# Fitting a minibinder to a CRISPR-associated RAMP protein

Let's begin with the surface our binder covers on a CRISPR-associated RAMP protein from Selenomonas. Helices and loops form a patch of leucines, valines, methionine and aromatic rings, interspersed with aspartates. Nearby runs a helix rich in lysine and arginine.

Here is the target: MAKKKNAKEARENKKKELLVKHAESRRQQMEMNQQKQQKQQAAQRLAPSESNAADDGMPTLEEQLKRVPRNVQSFPPVRLPEHPLVKSKEIRFDEFTLEVTALSPLHLGSGRADVNVDAEVVHDRAGLPYFPGKRLKGLIYESALEVLEMSELAGLNLFTEEEMEELFQHNVQSDTQLTIPNLQLASEEAARQMEEDWLYLQQHYPDLVSAQDVLSLYTSLRYQTMIDRETGTAAETSLRNIRVVDEGLVFCGTVRLKGGTRKKLTILALALRNLSQAGMKRNRGFGRISCAMLQHGKDIRSVLVNEALKGGKV

And here is our starting design, a three-helix minibinder of 64 residues: NEILQNIVLLIFELYVHNGQADVLFERLFDLLDSGNYDEEDLEEFEEEMMERLEEALREFRRRR

In silico complex, binder last:
Amino acid sequence: MAKKKNAKEARENKKKELLVKHAESRRQQMEMNQQKQQKQQAAQRLAPSESNAADDGMPTLEEQLKRVPRNVQSFPPVRLPEHPLVKSKEIRFDEFTLEVTALSPLHLGSGRADVNVDAEVVHDRAGLPYFPGKRLKGLIYESALEVLEMSELAGLNLFTEEEMEELFQHNVQSDTQLTIPNLQLASEEAARQMEEDWLYLQQHYPDLVSAQDVLSLYTSLRYQTMIDRETGTAAETSLRNIRVVDEGLVFCGTVRLKGGTRKKLTILALALRNLSQAGMKRNRGFGRISCAMLQHGKDIRSVLVNEALKGGKV
Amino acid sequence: NEILQNIVLLIFELYVHNGQADVLFERLFDLLDSGNYDEEDLEEFEEEMMERLEEALREFRRRR
């Protein structure tokens, strides 16, 4: 009796902690939306000077939070997962798993605004953010160009422009075809099945959960002040928000390489090691990424890079 | 129903930590479509999702 009662209380406390974490994420979104509306109303009435606005008096959320002990250590610094190294002879050249980890908040802009968001991120119908494959291929190509330039300046001759262009270009006479998919927060199969489950929810339980509810699980709103170019100060009604993918999330997918060779994978490994940023607002601490290349859960990028650098002069 | 909404959101959050989230939705839909459940059944389901999420988060922190 006492043992069963204590276990029930422990589970209830864990439920409260998880619900508080979920409520905090939703509350942050609602507070940012309310602050945006309140600032618009205040700008209509008064100058936007900072005064200590008295609270409207009765936040039941505050009383709920007082019932649950809360520690302030919100998030440790993002650490990259460690993968065992592959044996060089086991490397396959026709495909690999690409994992892109957000090391800081990441804004992969859709080019759209929403009712409560001035700059939205790319997401699917269910609200799941993804990394567009075309955008990623362009970033990898730009990174490969940077590596080529650095290799030439250092006298390393890691690869040639012709080898790089064969890898990234398609024509009817090329044996090479590089396919980079949209990267998902889970495996391609799991992401497809989640979309099917989302459609079932929409058909049978349409008012239960919105795509915005799902999106808010993986993203946060950030506020920024637009600077008036003529005065160098914030414009009066210029508070804007952007959505960012939360740091620590991993975008995953299978890169396929028809006509792959060790050299072609090595170019990709060098480019992916060099690719450290994506998205907008990079000068504000956003967009840091790390790109892992895996086969069967083993790191092929480090092996390929180390072999390439051993072939160059020290 | 808030319990049911919480269950759905917990399964979505498990999606990024557990490659079997489709199995969890299948179980949820089987329960709901049967019509043979009550609030205690939903609370038990929610508690299981929270336990899975806690384990996934613990494993994530251990490897970091």

Every structure and binding change you'll meet comes from a computer model's assessment of the interface, and none is measured. Mutations are always in the binder, and each mutant is built from, and compared with, the running best.

## 1. L9Y/E13L/D33W

At the outset, Leu9 rests against target Asp213, Glu13 touches target His22, and Asp33 hydrogen-bonds to target Tyr200 and Tyr205. Replacing all three is predicted to be very harmful. The model can no longer place the binder reliably. Added bulk or lost hydrogen bonds could be responsible, but we can't separate them.

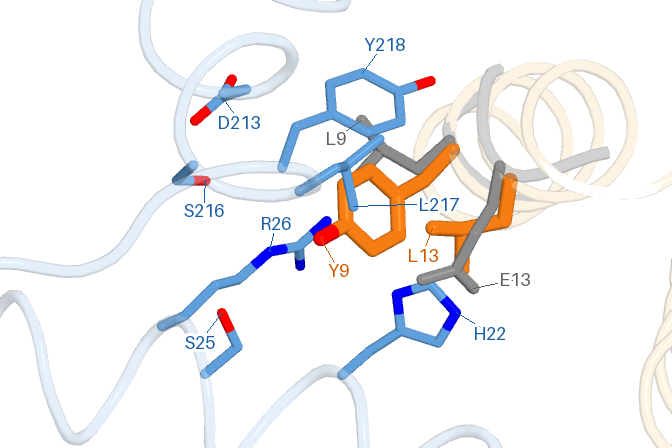
L9Y and E13L overlaid on the earlier pose, with old side chains gray, new ones orange, and target residues, including His22, Asp213 and Leu217, blue. Here and below, any dashes link polar atoms that lie close in one sampled model; the text goes by what most predictions agree on, which may be fewer bonds.

## 2. Q5I/V8K

On helix 1, Gln5 touches target Leu208, while Val8 nestles among target Leu201, Leu208 and Val209. This mutant is far less likely to bind, by the model, and no dependable pose emerges. Burying a charged lysine among greasy side chains is a plausible cause, though Q5I may contribute.

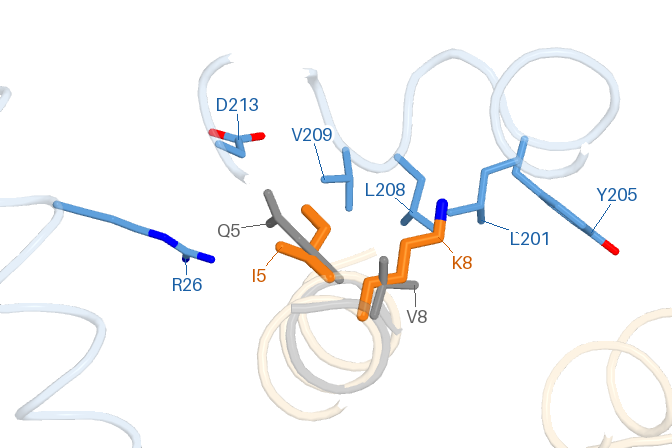
V8K and Q5I overlaid on the earlier pose, near target Leu201, Leu208 and Val209.

## 3. E26Q/E47W/R64W

Glu26 on helix 2 has no consistent partner, Glu47 on helix 3 forms a salt bridge with target Arg11, and the terminal Arg64 grazes target Arg79. The combination is predicted to be helpful, and it becomes the running best.

Trp47 now lies against target Lys14, Lys15 and Leu18, and Trp64 meets target Val78. Gln26 stays unengaged, while binder Glu44 takes over the bridge to Arg11. Covering more nonpolar surface may help, but no single mutation can take the credit.

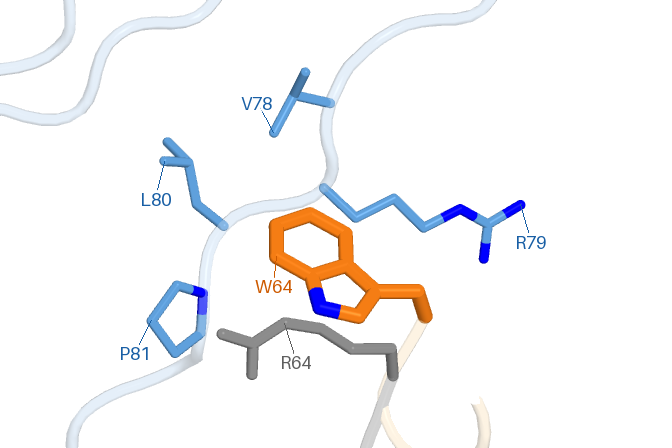
R64W beside target Val78, Arg79, Leu80 and Pro81.

## 4. Q5N/W64Y

Gln5 now hydrogen-bonds to the backbone of target Leu208, and Trp64 leans on target Val78. Shrinking both makes the design less likely to bind, by the model.

Asn5 keeps the hydrogen bond and also touches target Val209, while Tyr64 moves to target Arg79. Elsewhere, binder Phe25 loses target Leu201 and binder Trp47 loses target Leu18, so looser packing away from the mutations may be the cost.

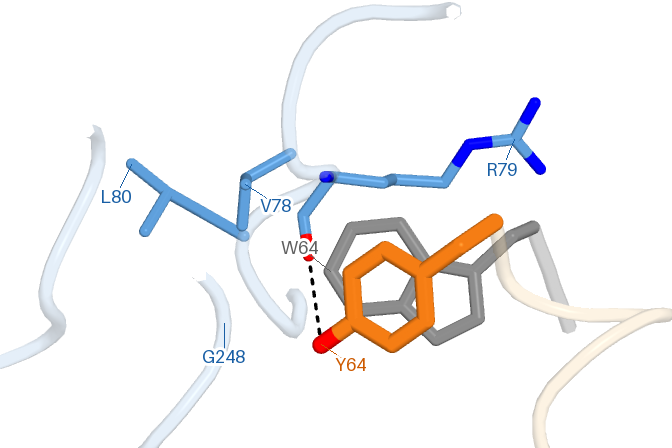
W64Y beside target Val78, Arg79 and Leu80.

## 5. N1I/F12L/D33Y

Asn1 only brushes target Leu208, and Asp33 hydrogen-bonds to target Tyr200. Phe12, on helix 1, is surrounded by target Leu128, Met194, Trp198, Val214 and Leu217. These mutations are predicted to be severely harmful, leaving no trustworthy pose. Leucine may underfill a pocket that suits an aromatic ring, although replacing Asp33 could matter too.

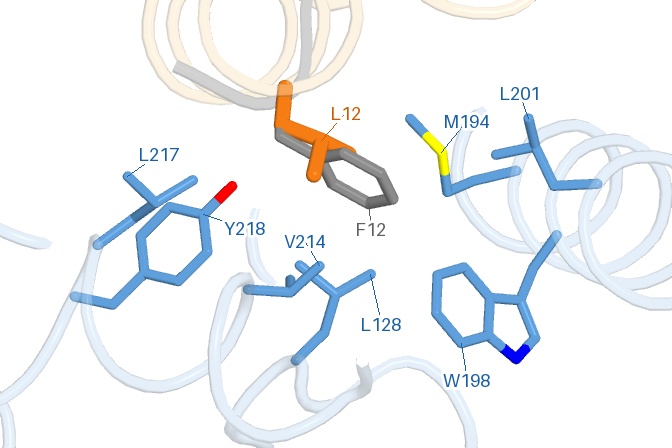
F12L overlaid on the earlier pose, among target Leu128, Met194, Trp198 and Val214.

## 6. L9F/L32G

Leu9 on helix 1 contacts target Asp213, and Leu32 on helix 2 contacts target Tyr205. By the model, the mutant is much less likely to bind, and its placement is uncertain. Phenylalanine might crowd the interface, while glycine removes a packing side chain and tends to destabilize helices.

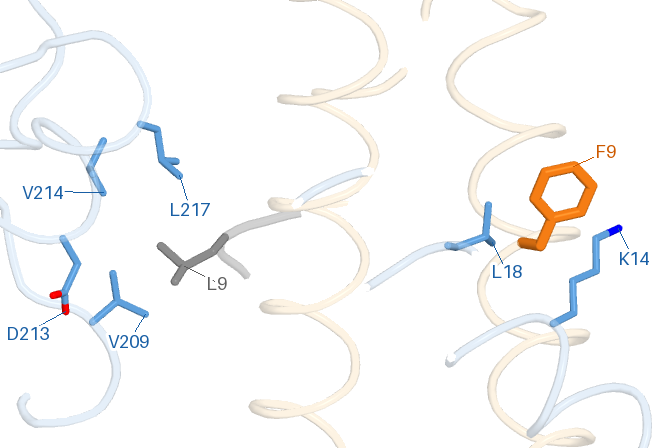
L9F overlaid on the earlier pose, near target Asp213, Val214 and Leu217.

## 7. V8I/F29Y

Val8 sits against target Leu201 and Val209, and Phe29 on helix 2 lies across target Asp197, Tyr200 and Leu201. The pair is predicted to be harmful.

Ile8 additionally reaches target Leu208, and Tyr29 hydrogen-bonds to target Asp197, but binder Tyr15 loses target Leu128. Perhaps the larger isoleucine nudges helix 1 out of position. Notice that new local contacts needn't improve the whole.

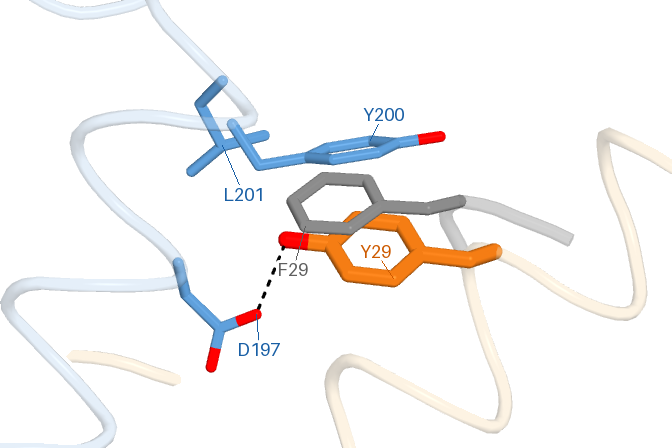
F29Y beside target Asp197, Tyr200 and Leu201.

## 8. D22N/F25Y/E43K

On helix 2, Asp22 touches target Gln193 and sits near the similarly negative target Asp197, while Phe25 covers target Met194, Asp197 and Leu201. Glu43 on helix 3 skims target Lys8. Changing them together is predicted to be very harmful.

The binder shifts. Asn22 keeps Gln193, Tyr25 loses Leu201, and Lys43 finds no regular partner. Some contacts form elsewhere, but salt bridges to target Arg11 and Lys15 disappear. The new hydroxyl may fit poorly, or the target's positive helix may repel Lys43.

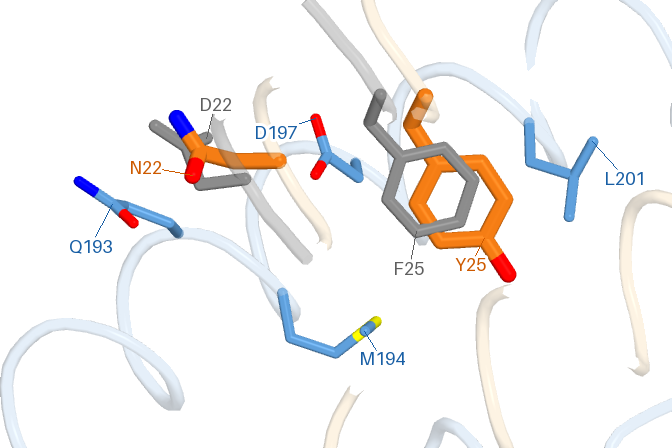
F25Y and D22N with target Gln193, Met194, Asp197 and Leu201.

## 9. V8A/D33P/E43D

Recall that Val8 contacts target Leu201 and Val209, Asp33 hydrogen-bonds to target Tyr200, and Glu43 just reaches target Lys8. The model finds this mutant far less likely to bind and settles on no convincing pose. Alanine could leave a cavity, and proline could both distort helix 2 and remove the hydrogen bond.

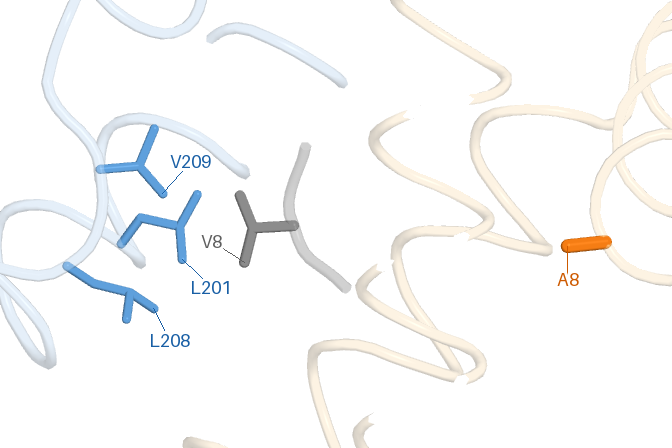
V8A overlaid on the earlier pose, beside target Leu201, Leu208 and Val209.

## 10. D22H/L57Q

Binder Asp22 still touches target Gln193, close to target Asp197, and Leu57 on helix 3 makes glancing contact with the target's His22. This mutant is more likely to bind, by the model, so both mutations join the running best.

The binder's new His22 keeps Gln193 and now touches and hydrogen-bonds to Asp197. Gln57 makes no lasting contact. Trading charge repulsion for a hydrogen bond is an attractive explanation, though D22H is not tested alone.

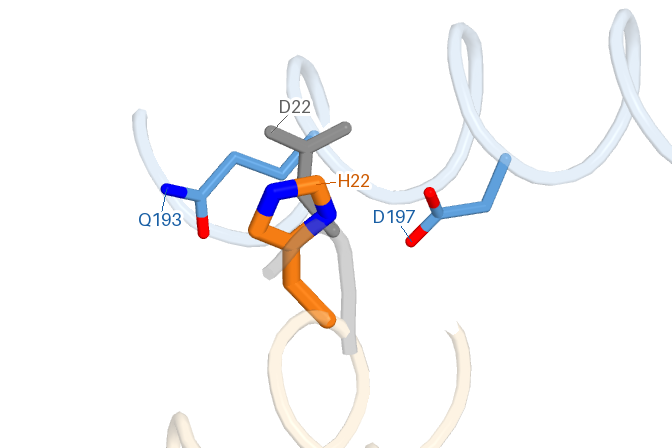
D22H beside target Gln193 and Asp197.

## 11. E13Q/W47E

In this running best, Glu13 touches target Leu217, and Trp47 rests on target Leu18 and Leu65. The mutations are predicted to be harmless but bring no clear gain, so we don't keep them.

Gln13 holds the same contact, suggesting that charge matters little there. Glu47 restores the original salt bridge to target Arg11, which may compensate for the lost tryptophan packing.

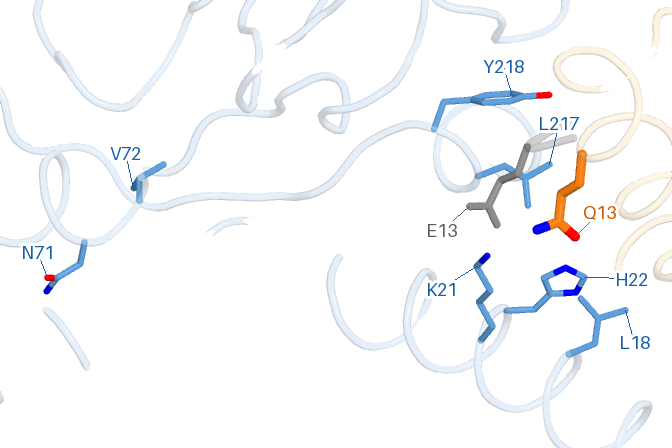
E13Q near target Leu18, His22, Leu217 and Tyr218.

## 12. L4E/F25D

Leu4, early in helix 1, meets target Leu208, and Phe25 spans target Met194, Asp197 and Leu201. Making both acidic is predicted to be highly harmful.

Neither new residue holds a contact. The binder moves, and its His22 and Gln26 lose hydrogen bonds to target Asp197. Carboxylates probably suit these greasy surfaces badly, and Asp25 may also be repelled by Asp197.

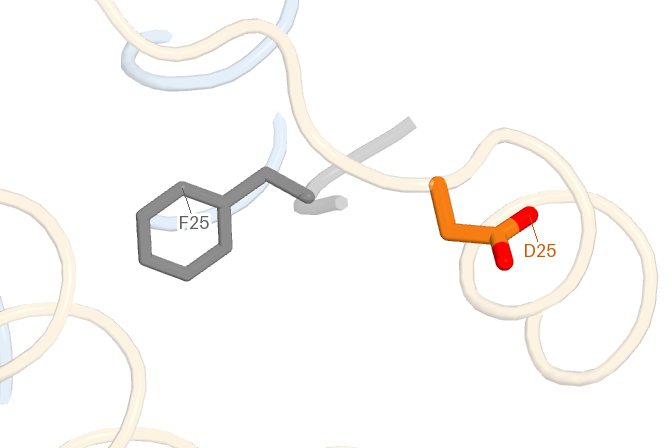
F25D, with the previous binder overlaid on the new pose.

## 13. F29Y/E51Q

Phe29 still contacts target Asp197, Tyr200 and Leu201, while Glu51 on helix 3 has no stable partner. By the model, this mutant is about as likely to bind, and the running best stands.

Tyr29 keeps those neighbors and hydrogen-bonds to the backbone of Asp197. Gln51 stays free, and binder Phe25 loses target Leu201. This tolerance of tyrosine points toward V8I as the trouble in mutant 7, although the backgrounds differ.

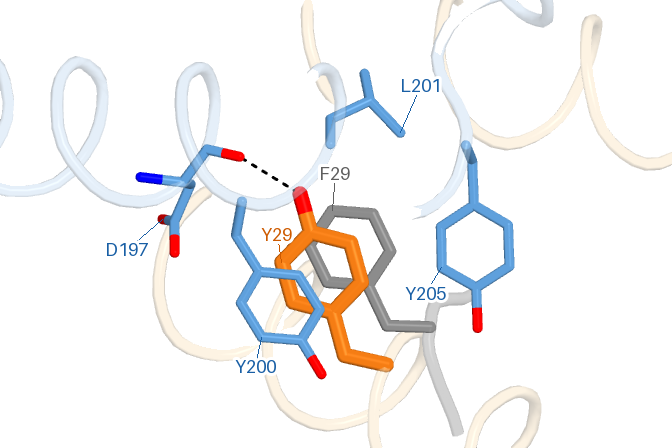
F29Y among target Asp197, Tyr200, Leu201 and Tyr205.

## 14. F25V/W47F

Here Phe25 starts against target Met194, Asp197 and Leu201, and Trp47 against target Leu18 and Leu65. The smaller side chains are predicted to be harmful.

Val25 retains only Asp197, and binder Val8 loses target Leu201. Phe47 settles along target Arg11, Lys14, Lys15 and Leu18. Since position 47 tolerates even glutamate in mutant 11, the missing ring at 25 is the likelier cause.

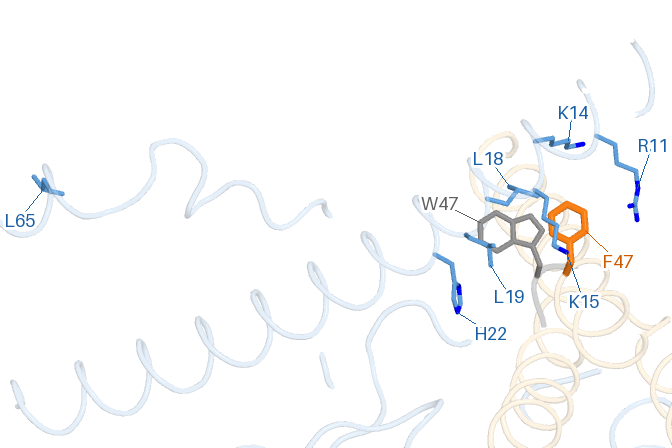
W47F beside target Arg11, Lys14, Lys15, Leu18 and Leu65.

## What this target wants

The overall best carries E26Q/E47W/R64W and D22H/L57Q. It has a confidently modelled interface and is far more likely to bind than the start, by the model.

Its sequence is: NEILQNIVLLIFELYVHNGQAHVLFQRLFDLLDSGNYDEEDLEEFEWEMMERLEEAQREFRRRW

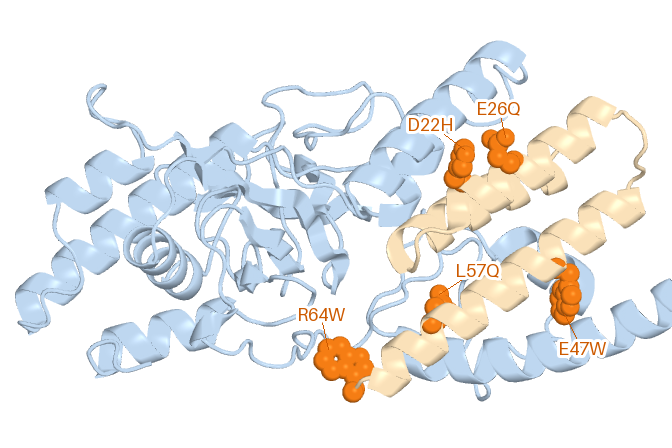
The whole final complex, with the target pale blue, the binder pale orange, and side chains that differ from the start as orange spheres.

So what do the predictions favor? On binder helix 1, they favor a hydrophobic face: Leu4, a snug Val8, Leu9, the rings of Phe12 and Tyr15, and Val16, though positions 15 and 16 go untested. Helix 2 extends that face with Phe25, phenylalanine or tyrosine at 29, and Leu32.

Around this core, they favor hydrogen bonds, with binder His22 and Gln26 meeting target Asp197, and binder Asp33 meeting target Tyr200 and Tyr205. Helix 3 offers acidic side chains to the target's lysines, position 47 accepts tryptophan or glutamate, and Trp64 covers the target loop at Arg79 and Leu80.

Because the mutations come in groups, the cautions are inferences. The predictions argue against charge at binder positions 4, 8 and 25, resizing the side chains at 8, 9, 12 and 25, an acid facing target Asp197, and glycine or proline in helix 2.